# Editing a minibinder against a Winogradskyella PsbP-domain protein

The target is a PsbP C-terminal domain-containing protein from Winogradskyella, and the binder is a helical miniprotein of 75 residues.

Target sequence: MKTKITALALLFISTALFGQEGWKTLEQEEYAISYPKDWVSSDQKPQPSIQFLLLADEASQKEDLFRENINLNTEDLGGNDMDVEVYAKKSIDQISMQIPSAEIISNQNIKVDGQDAVAIVWSADFGNGMILKFKQIIITYNQKGYALTFSSSDAEYNQYIEVGDKILNSFKLAR

Starting binder sequence: SLLNNNIIDFIIYLLQVKENGKDPEEVVSDMDDDIRELLLEVLREALEEFENSDDEDTYDEVAEILKVVAKASEQ

Structure prediction before any mutation:
Amino acid sequence: MKTKITALALLFISTALFGQEGWKTLEQEEYAISYPKDWVSSDQKPQPSIQFLLLADEASQKEDLFRENINLNTEDLGGNDMDVEVYAKKSIDQISMQIPSAEIISNQNIKVDGQDAVAIVWSADFGNGMILKFKQIIITYNQKGYALTFSSSDAEYNQYIEVGDKILNSFKLAR
Amino acid sequence: SLLNNNIIDFIIYLLQVKENGKDPEEVVSDMDDDIRELLLEVLREALEEFENSDDEDTYDEVAEILKVVAKASEQ
């Protein structure tokens, strides 16, 4: 066991105990993320590649039935060390080709805890004016692709994105 | 693919509609045809990945959503 991994795990646990009041930490071998106590971790993940699903408080469903959420999806890159910009571009191109209403609102190279990443914001009409809006943090690391997504109805995005950003920015890869 | 990730969010939405005692058919019947077909592909892939899983409750919930979407696509 690497001492650095153990120390990082202890730091995340300590942060959850003494950090932002009312926040919890989900800690796994390869990553950690923190979220408010009124959000819930759901076991009802619709695909096995979803590593976690964090649902916003039920109040997010008062205006529409969409429940704002943060989820992590991963895929094995098959031994390929792909640049995150190449990985993100492939994903963006696929979105644009398959969803005609998709609009890429922003696309930025960023750092997440020192790791190169791409942040995209995009929206699409999924039918009958149901517009969803996403902020995704895309990472490639150790031959895996990570898509960490804040998902919202477009109508409520501005209400939840401040909390959503704090959750997204708490994400750490184990090193 | 990361595209499937955002369709997964629509499956989450349909599960929440159902959990709140509403009929997911209302949402599915109003979807764009191309999005509904993509949703069917993602649902079928998800069920194939669950075949060897011991999570029968989630499998059954996803399978029920697939039946609703497939019926809407036949109309």

The target's site centres on strands that mix polar residues (N69, N71, S151) with nonpolar ones (L53, F126, M130, F134). Around them lie a loop from D43 to P48, another carrying L65 to R67, and a helix bearing Q94 and Q98. The binder lays its first helix across these strands.

All structures and binding outcomes here are computed predictions, not measurements. Each trial is compared with the working design, the best one found up to that point.

## L3V + V62A

Binder L3, in the N-terminal loop, rests against target Q94, while binder V62 in helix 4 only grazes target P46. Under L3V + V62A, predicted affinity goes down, and the starting design stays.

V3 touches target Q94 and Q98, A62 has no lasting contact, and binder L2 leaves target A147. Both edits remove nonpolar surface, which may loosen the packing, but their effects cannot be separated.

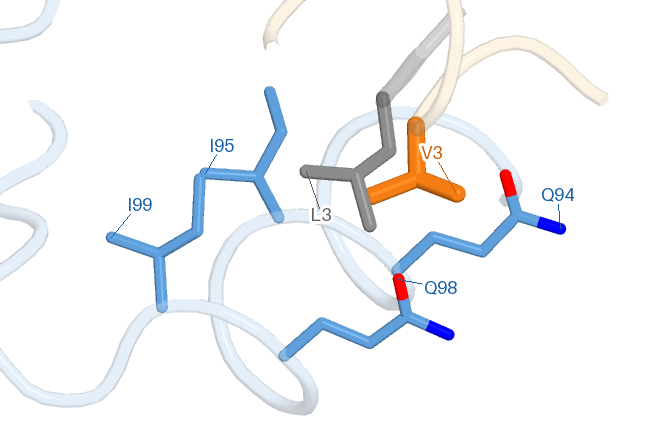
L3V beside target Q94, I95, Q98 and I99, with the old side chain gray, the new one orange and target residues blue. Here and below, any dashes link polar atoms that lie close in one sampled model; the text goes by what most predictions agree on, which may be fewer bonds.

## F50R + D55N

Binder F50 in helix 3 covers target P46, Q47 and P48, and binder D55, in the following loop, brushes target D43. In the F50R + D55N variant, modelled recognition is about the same, and neither edit is kept.

R50 leaves the interface, whereas N55 hydrogen-bonds to the backbone of target D43 and binder Y59 meets target P46. These gains may offset the lost ring.

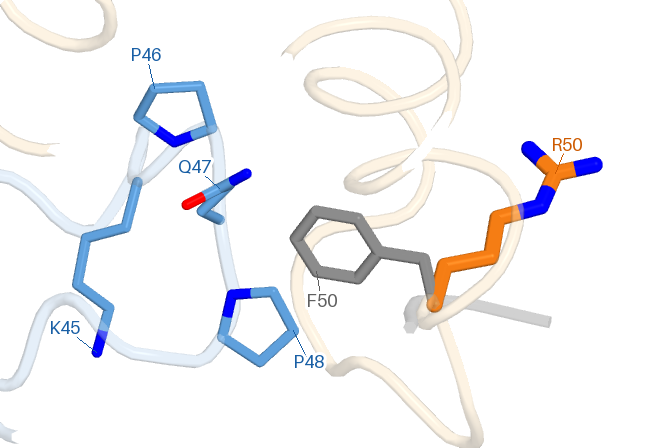
F50R with target K45, P46, Q47 and P48.

## A46Q

Binder A46 in helix 3 lies just within reach of target P46 and Q47. What A46Q produces is weaker predicted binding, so alanine stays.

Q46 forms a hydrogen bond to the backbone of target P46. That bond probably fails to repay the cost of fitting a longer, polar side chain against the loop.

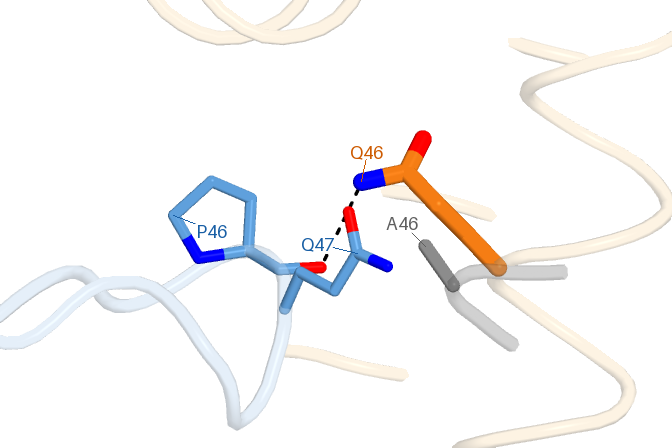
A46Q with target P46 and Q47.

## L2M

Binder L2, near the N-terminus, sits on target Y87 and A147. Under L2M, computed affinity holds steady, and the edit is set aside.

M2 only skims target E75 and Q94, and binder L3 loses target Q94. The tail's exact placement seems to matter little.

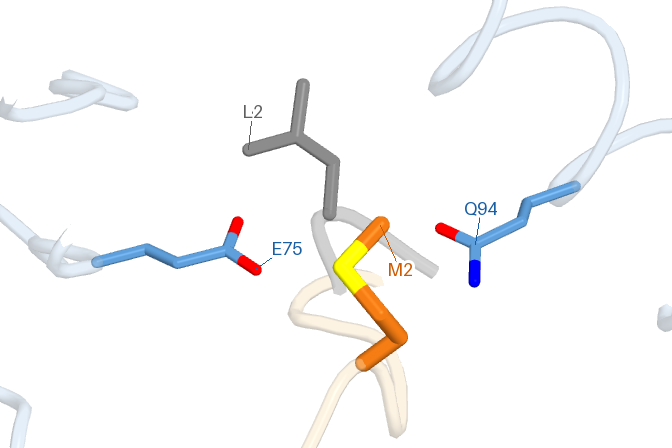
L2M with target E75 and Q94, the old binder laid onto the new pose.

## N6G

Binder N6 in helix 1 lies against target W122 and F134 and hydrogen-bonds to target Q136. In the N6G variant, predicted recognition is better, and this becomes the working design.

G6 makes only light contact with the target's aromatic residues, but binder I7 now reaches target F126, and binder L2 moves to target I95 and Q136. Glycine usually destabilizes a helix, yet here it may spare the cost of burying an amide among rings and let the helix settle.

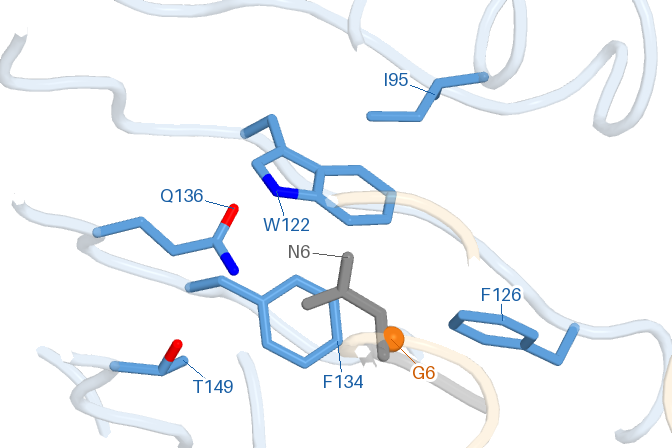
N6G with target I95, W122, F126, F134, Q136 and T149.

## I12W + L15H + F50W

In helix 1, binder I12 contacts target P46 and L53, and binder L15 contacts target Q44; binder F50 covers target P46 to P48. What I12W + L15H + F50W produces is much weaker modelled binding, and all are discarded.

W50 keeps its neighbours and adds a hydrogen bond to the backbone of target P46. However, W12 loses target L53, H15 hardly reaches target Q44, and binder D9 loses its bond to target N71. Added bulk may unseat helix 1, though no edit is tested alone.

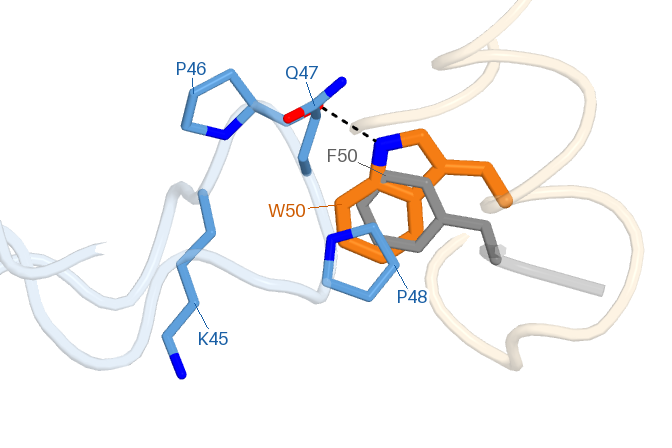
F50W with target K45, P46, Q47 and P48.

## F10A + V27I

Binder F10 in helix 1 touches target F126 and N128, and binder V27 in helix 2 also touches target N128. Under F10A + V27I, predicted affinity goes up, and both edits join N6G in the working design.

A10 still meets target F126, and I27 contacts target M130. Binder Q16 gains a hydrogen bond to target Q44 and packing against target L55. Removing the ring may ease crowding while isoleucine finds a suitably nonpolar partner, but the credit belongs to the pair.

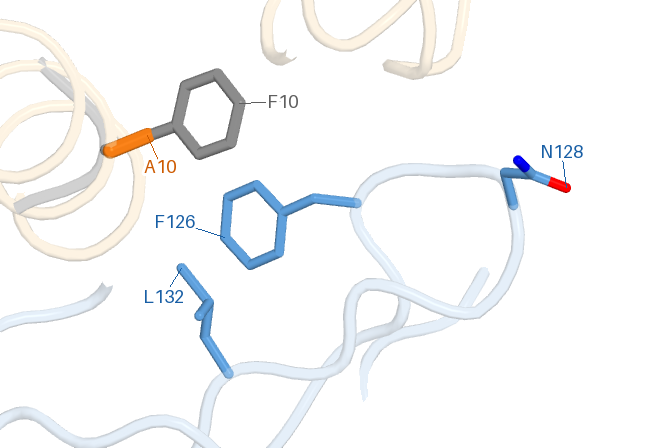
F10A with target F126, N128 and L132.

## D9K + E19Y

Binder D9 in helix 1 hydrogen-bonds to target N71 and S151 and lies against target F134. Further along, binder E19 hydrogen-bonds to target Q44. In the D9K + E19Y variant, computed recognition is far poorer, and the pair is dropped.

The binder shifts on the target, leaving K9 against target I50 and Y19 without a stable partner. A long, positive lysine cannot replace a short carboxylate as a hydrogen-bond acceptor, which plausibly explains the shift, although E19Y may contribute.

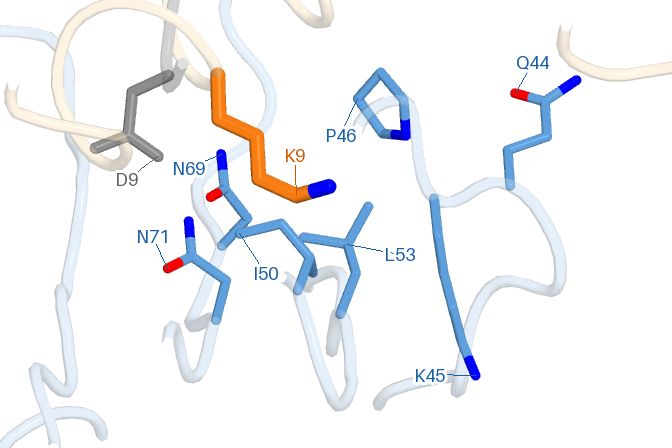
D9K with target Q44, K45, P46, I50, L53, N69 and N71.

## L3M + I27W + F50V

Binder L3 touches target Q94, binder I27 touches target M130, and binder F50 spans target P46 to P48. What L3M + I27W + F50V produces is weaker predicted binding, leaving the working design unchanged.

M3 moves to target Y87 and A147, and W27 spreads over target F126, N128 and M130. V50 retains only target P48, and binder D9 loses its bond to target N71. The new peripheral contacts apparently do not compensate.

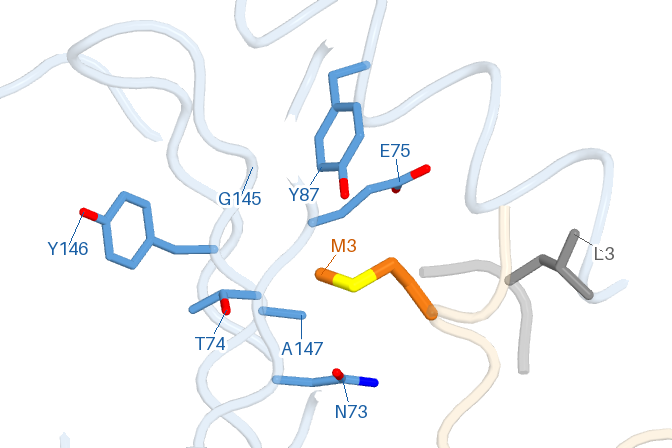
L3M with target N73, T74, E75, Y87, G145, Y146 and A147.

## Q16E

Binder Q16 in helix 1 hydrogen-bonds to target Q44 and leans on target L55. Under Q16E, modelled affinity goes down, so glutamine stays.

E16 instead bonds to target Q61 and lies against target R67, while binder A10 and I27 lose target F126 and M130. Despite the nearby arginine, a charged side chain seems to suit this position less than a neutral amide, which can both donate and accept hydrogen bonds.

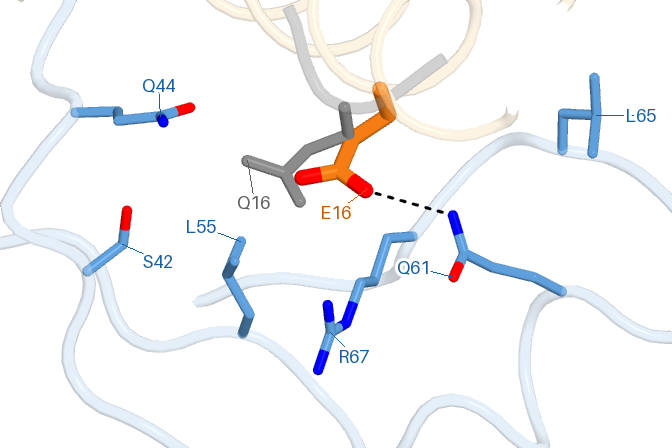
Q16E with target S42, Q44, L55, Q61, L65 and R67.

## D32P + I35L + A46S

Binder D32, in a loop, shares a backbone hydrogen bond with target F126. In helix 3, binder I35 contacts target I99 and F126, and binder A46 contacts target Q47. In the D32P + I35L + A46S variant, predicted recognition is much poorer, and none is kept.

P32 loses contact, as might be expected of a residue that constrains the chain and lacks a backbone NH. L35 keeps only target F126, while S46 adds a hydrogen bond to target Q47. Any of these edits could contribute to the decline.

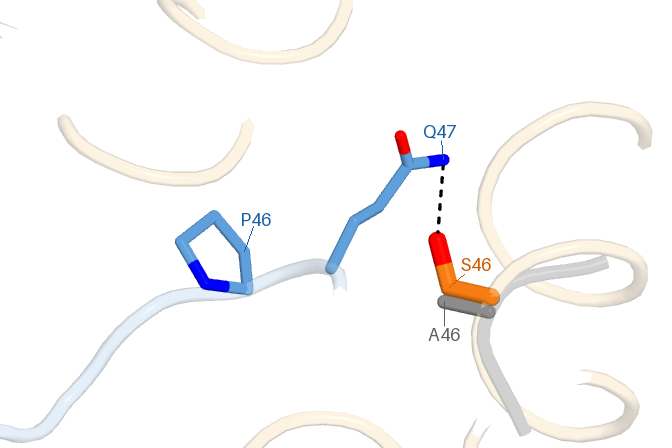
A46S with target P46 and Q47.

## I35T

Binder I35 bridges the nonpolar side chains of target I99 and F126. What I35T produces is much weaker computed binding, so isoleucine stays.

T35 holds neither partner, and binder D9 trades target N71 for N69. Threonine is also branched, but it is smaller and polar, suggesting that this patch needs hydrophobic reach.

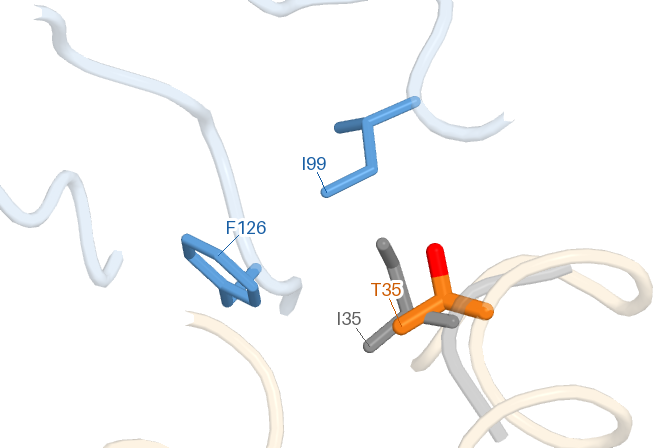
I35T with target I99 and F126.

## A46Q on the N6G + F10A + V27I background

Binder A46 now sits directly against target Q47. Under A46Q, predicted affinity goes down sharply, and the edit is rejected.

Q46 again bonds to the backbone of target P46, but binder I11 loses that proline and binder D9 loses its bond to target N71. The longer side chain may disturb the seating of helix 1.

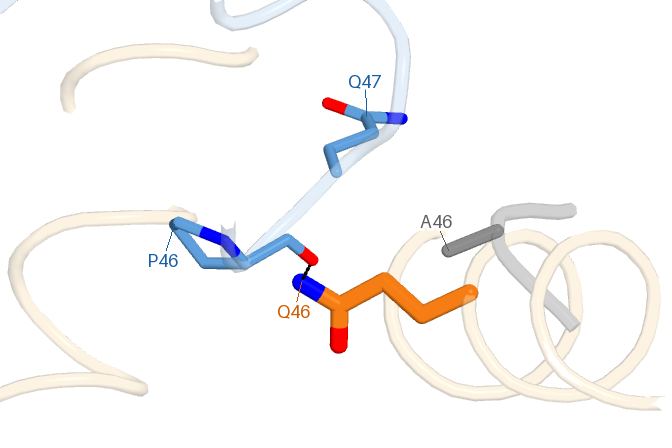
A46Q with target P46 and Q47.

## L3Q + A46W

Binder L3 contacts target Q94, and binder A46 contacts target Q47. In the L3Q + A46W variant, modelled recognition is far poorer, and the working design stands.

Q3 moves to target Q47 and W46 rests on target P46. Binder D9 and Q16 lose their bonds to target N71 and Q44. Every variant replacing A46 has fared worse, consistent with limited room there, though L3Q may share responsibility.

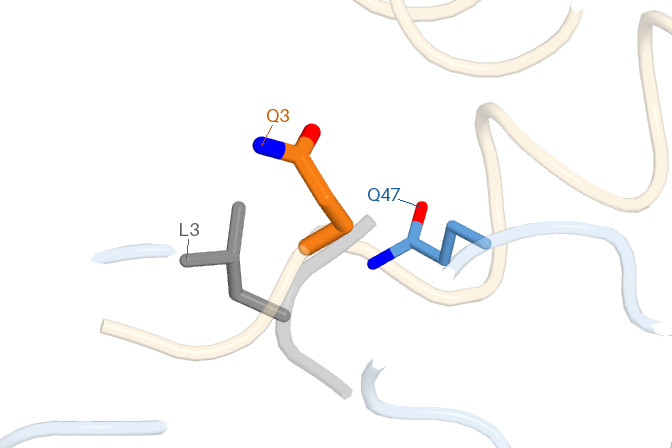
L3Q with target Q47, the old binder laid onto the new pose.

## N20K + L38R + T58N

Binder N20 in helix 1 grazes target Q61 and L65, binder L38 in helix 3 rests on target Q98, and binder T58 in helix 4 brushes target D43 and K45. What N20K + L38R + T58N produces is tighter predicted binding, and all enter the working design.

K20 lies against target Q61 and L65, R38 hydrogen-bonds to target Q98, and N58 bonds to the backbone of target K45. These polar side chains seem to extend the rim without disturbing the centre, but their individual contributions are unknown.

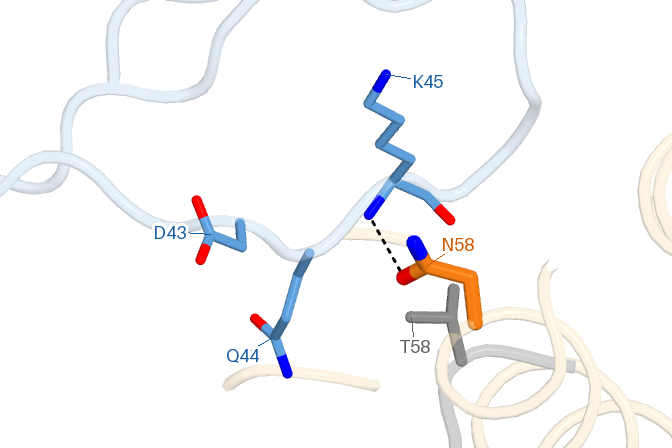
T58N with target D43, Q44 and K45.

## L3M + I11E

Binder L3 now has no persistent target contact, while binder I11 in helix 1 touches target P46. Under L3M + I11E, computed affinity holds steady, and neither edit is adopted.

M3 skims target E75 and Q94. E11 keeps target P46 and hydrogen-bonds to target Q47, a gain perhaps cancelled as binder I8 and A46 lose contacts with that loop.

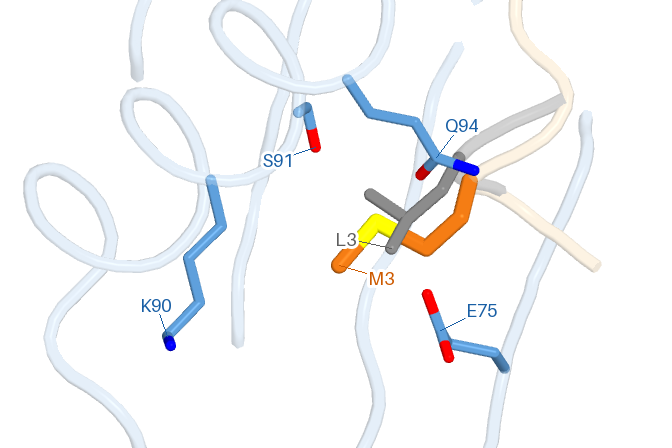
L3M with target E75, K90, S91 and Q94.

## What the target wants from a binder

The best design carries N6G + F10A + N20K + V27I + L38R + T58N. It is predicted to bind far better than the starting design, with a confidently modelled interface.

Final binder sequence: SLLNNGIIDAIIYLLQVKEKGKDPEEIVSDMDDDIRERLLEVLREALEEFENSDDEDNYDEVAEILKVVAKASEQ

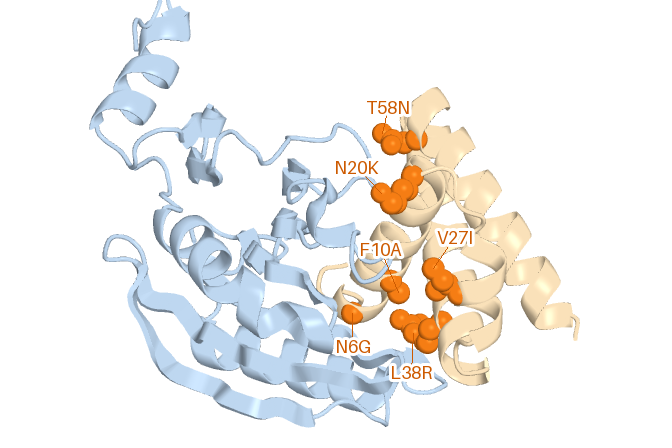
The whole final complex, with the target pale blue, the binder pale orange and side chains that differ from the start as orange spheres.

The predictions favor a well-seated first helix. Binder D9 supplies a short acceptor for target N71 and S151, and neutral Q16 bonds to target Q44. Binder I8, I12 and Y13 provide nonpolar packing, chiefly against target P46, L53, L65 and F66. Facing the target's aromatic patch, the models prefer glycine at binder position 6 and, together with I27, alanine at position 10.

Beyond that helix, they favor hydrophobic I35 against target I99 and F126, an available backbone hydrogen bond at binder position 32, and small A46 beside target Q47. At the rim, polar K20, R38 and N58 are favored as a group, while the N-terminal tail appears comparatively tolerant.

The predictions argue against enlarging binder A46, making I35 small and polar, or putting an acid at position 16. More tentatively, since these edits came in combinations, they disfavor lysine at binder position 9, tryptophan at 12 and proline at 32. A new hydrogen bond at the edge is not expected to help if it costs the central contacts of helix 1.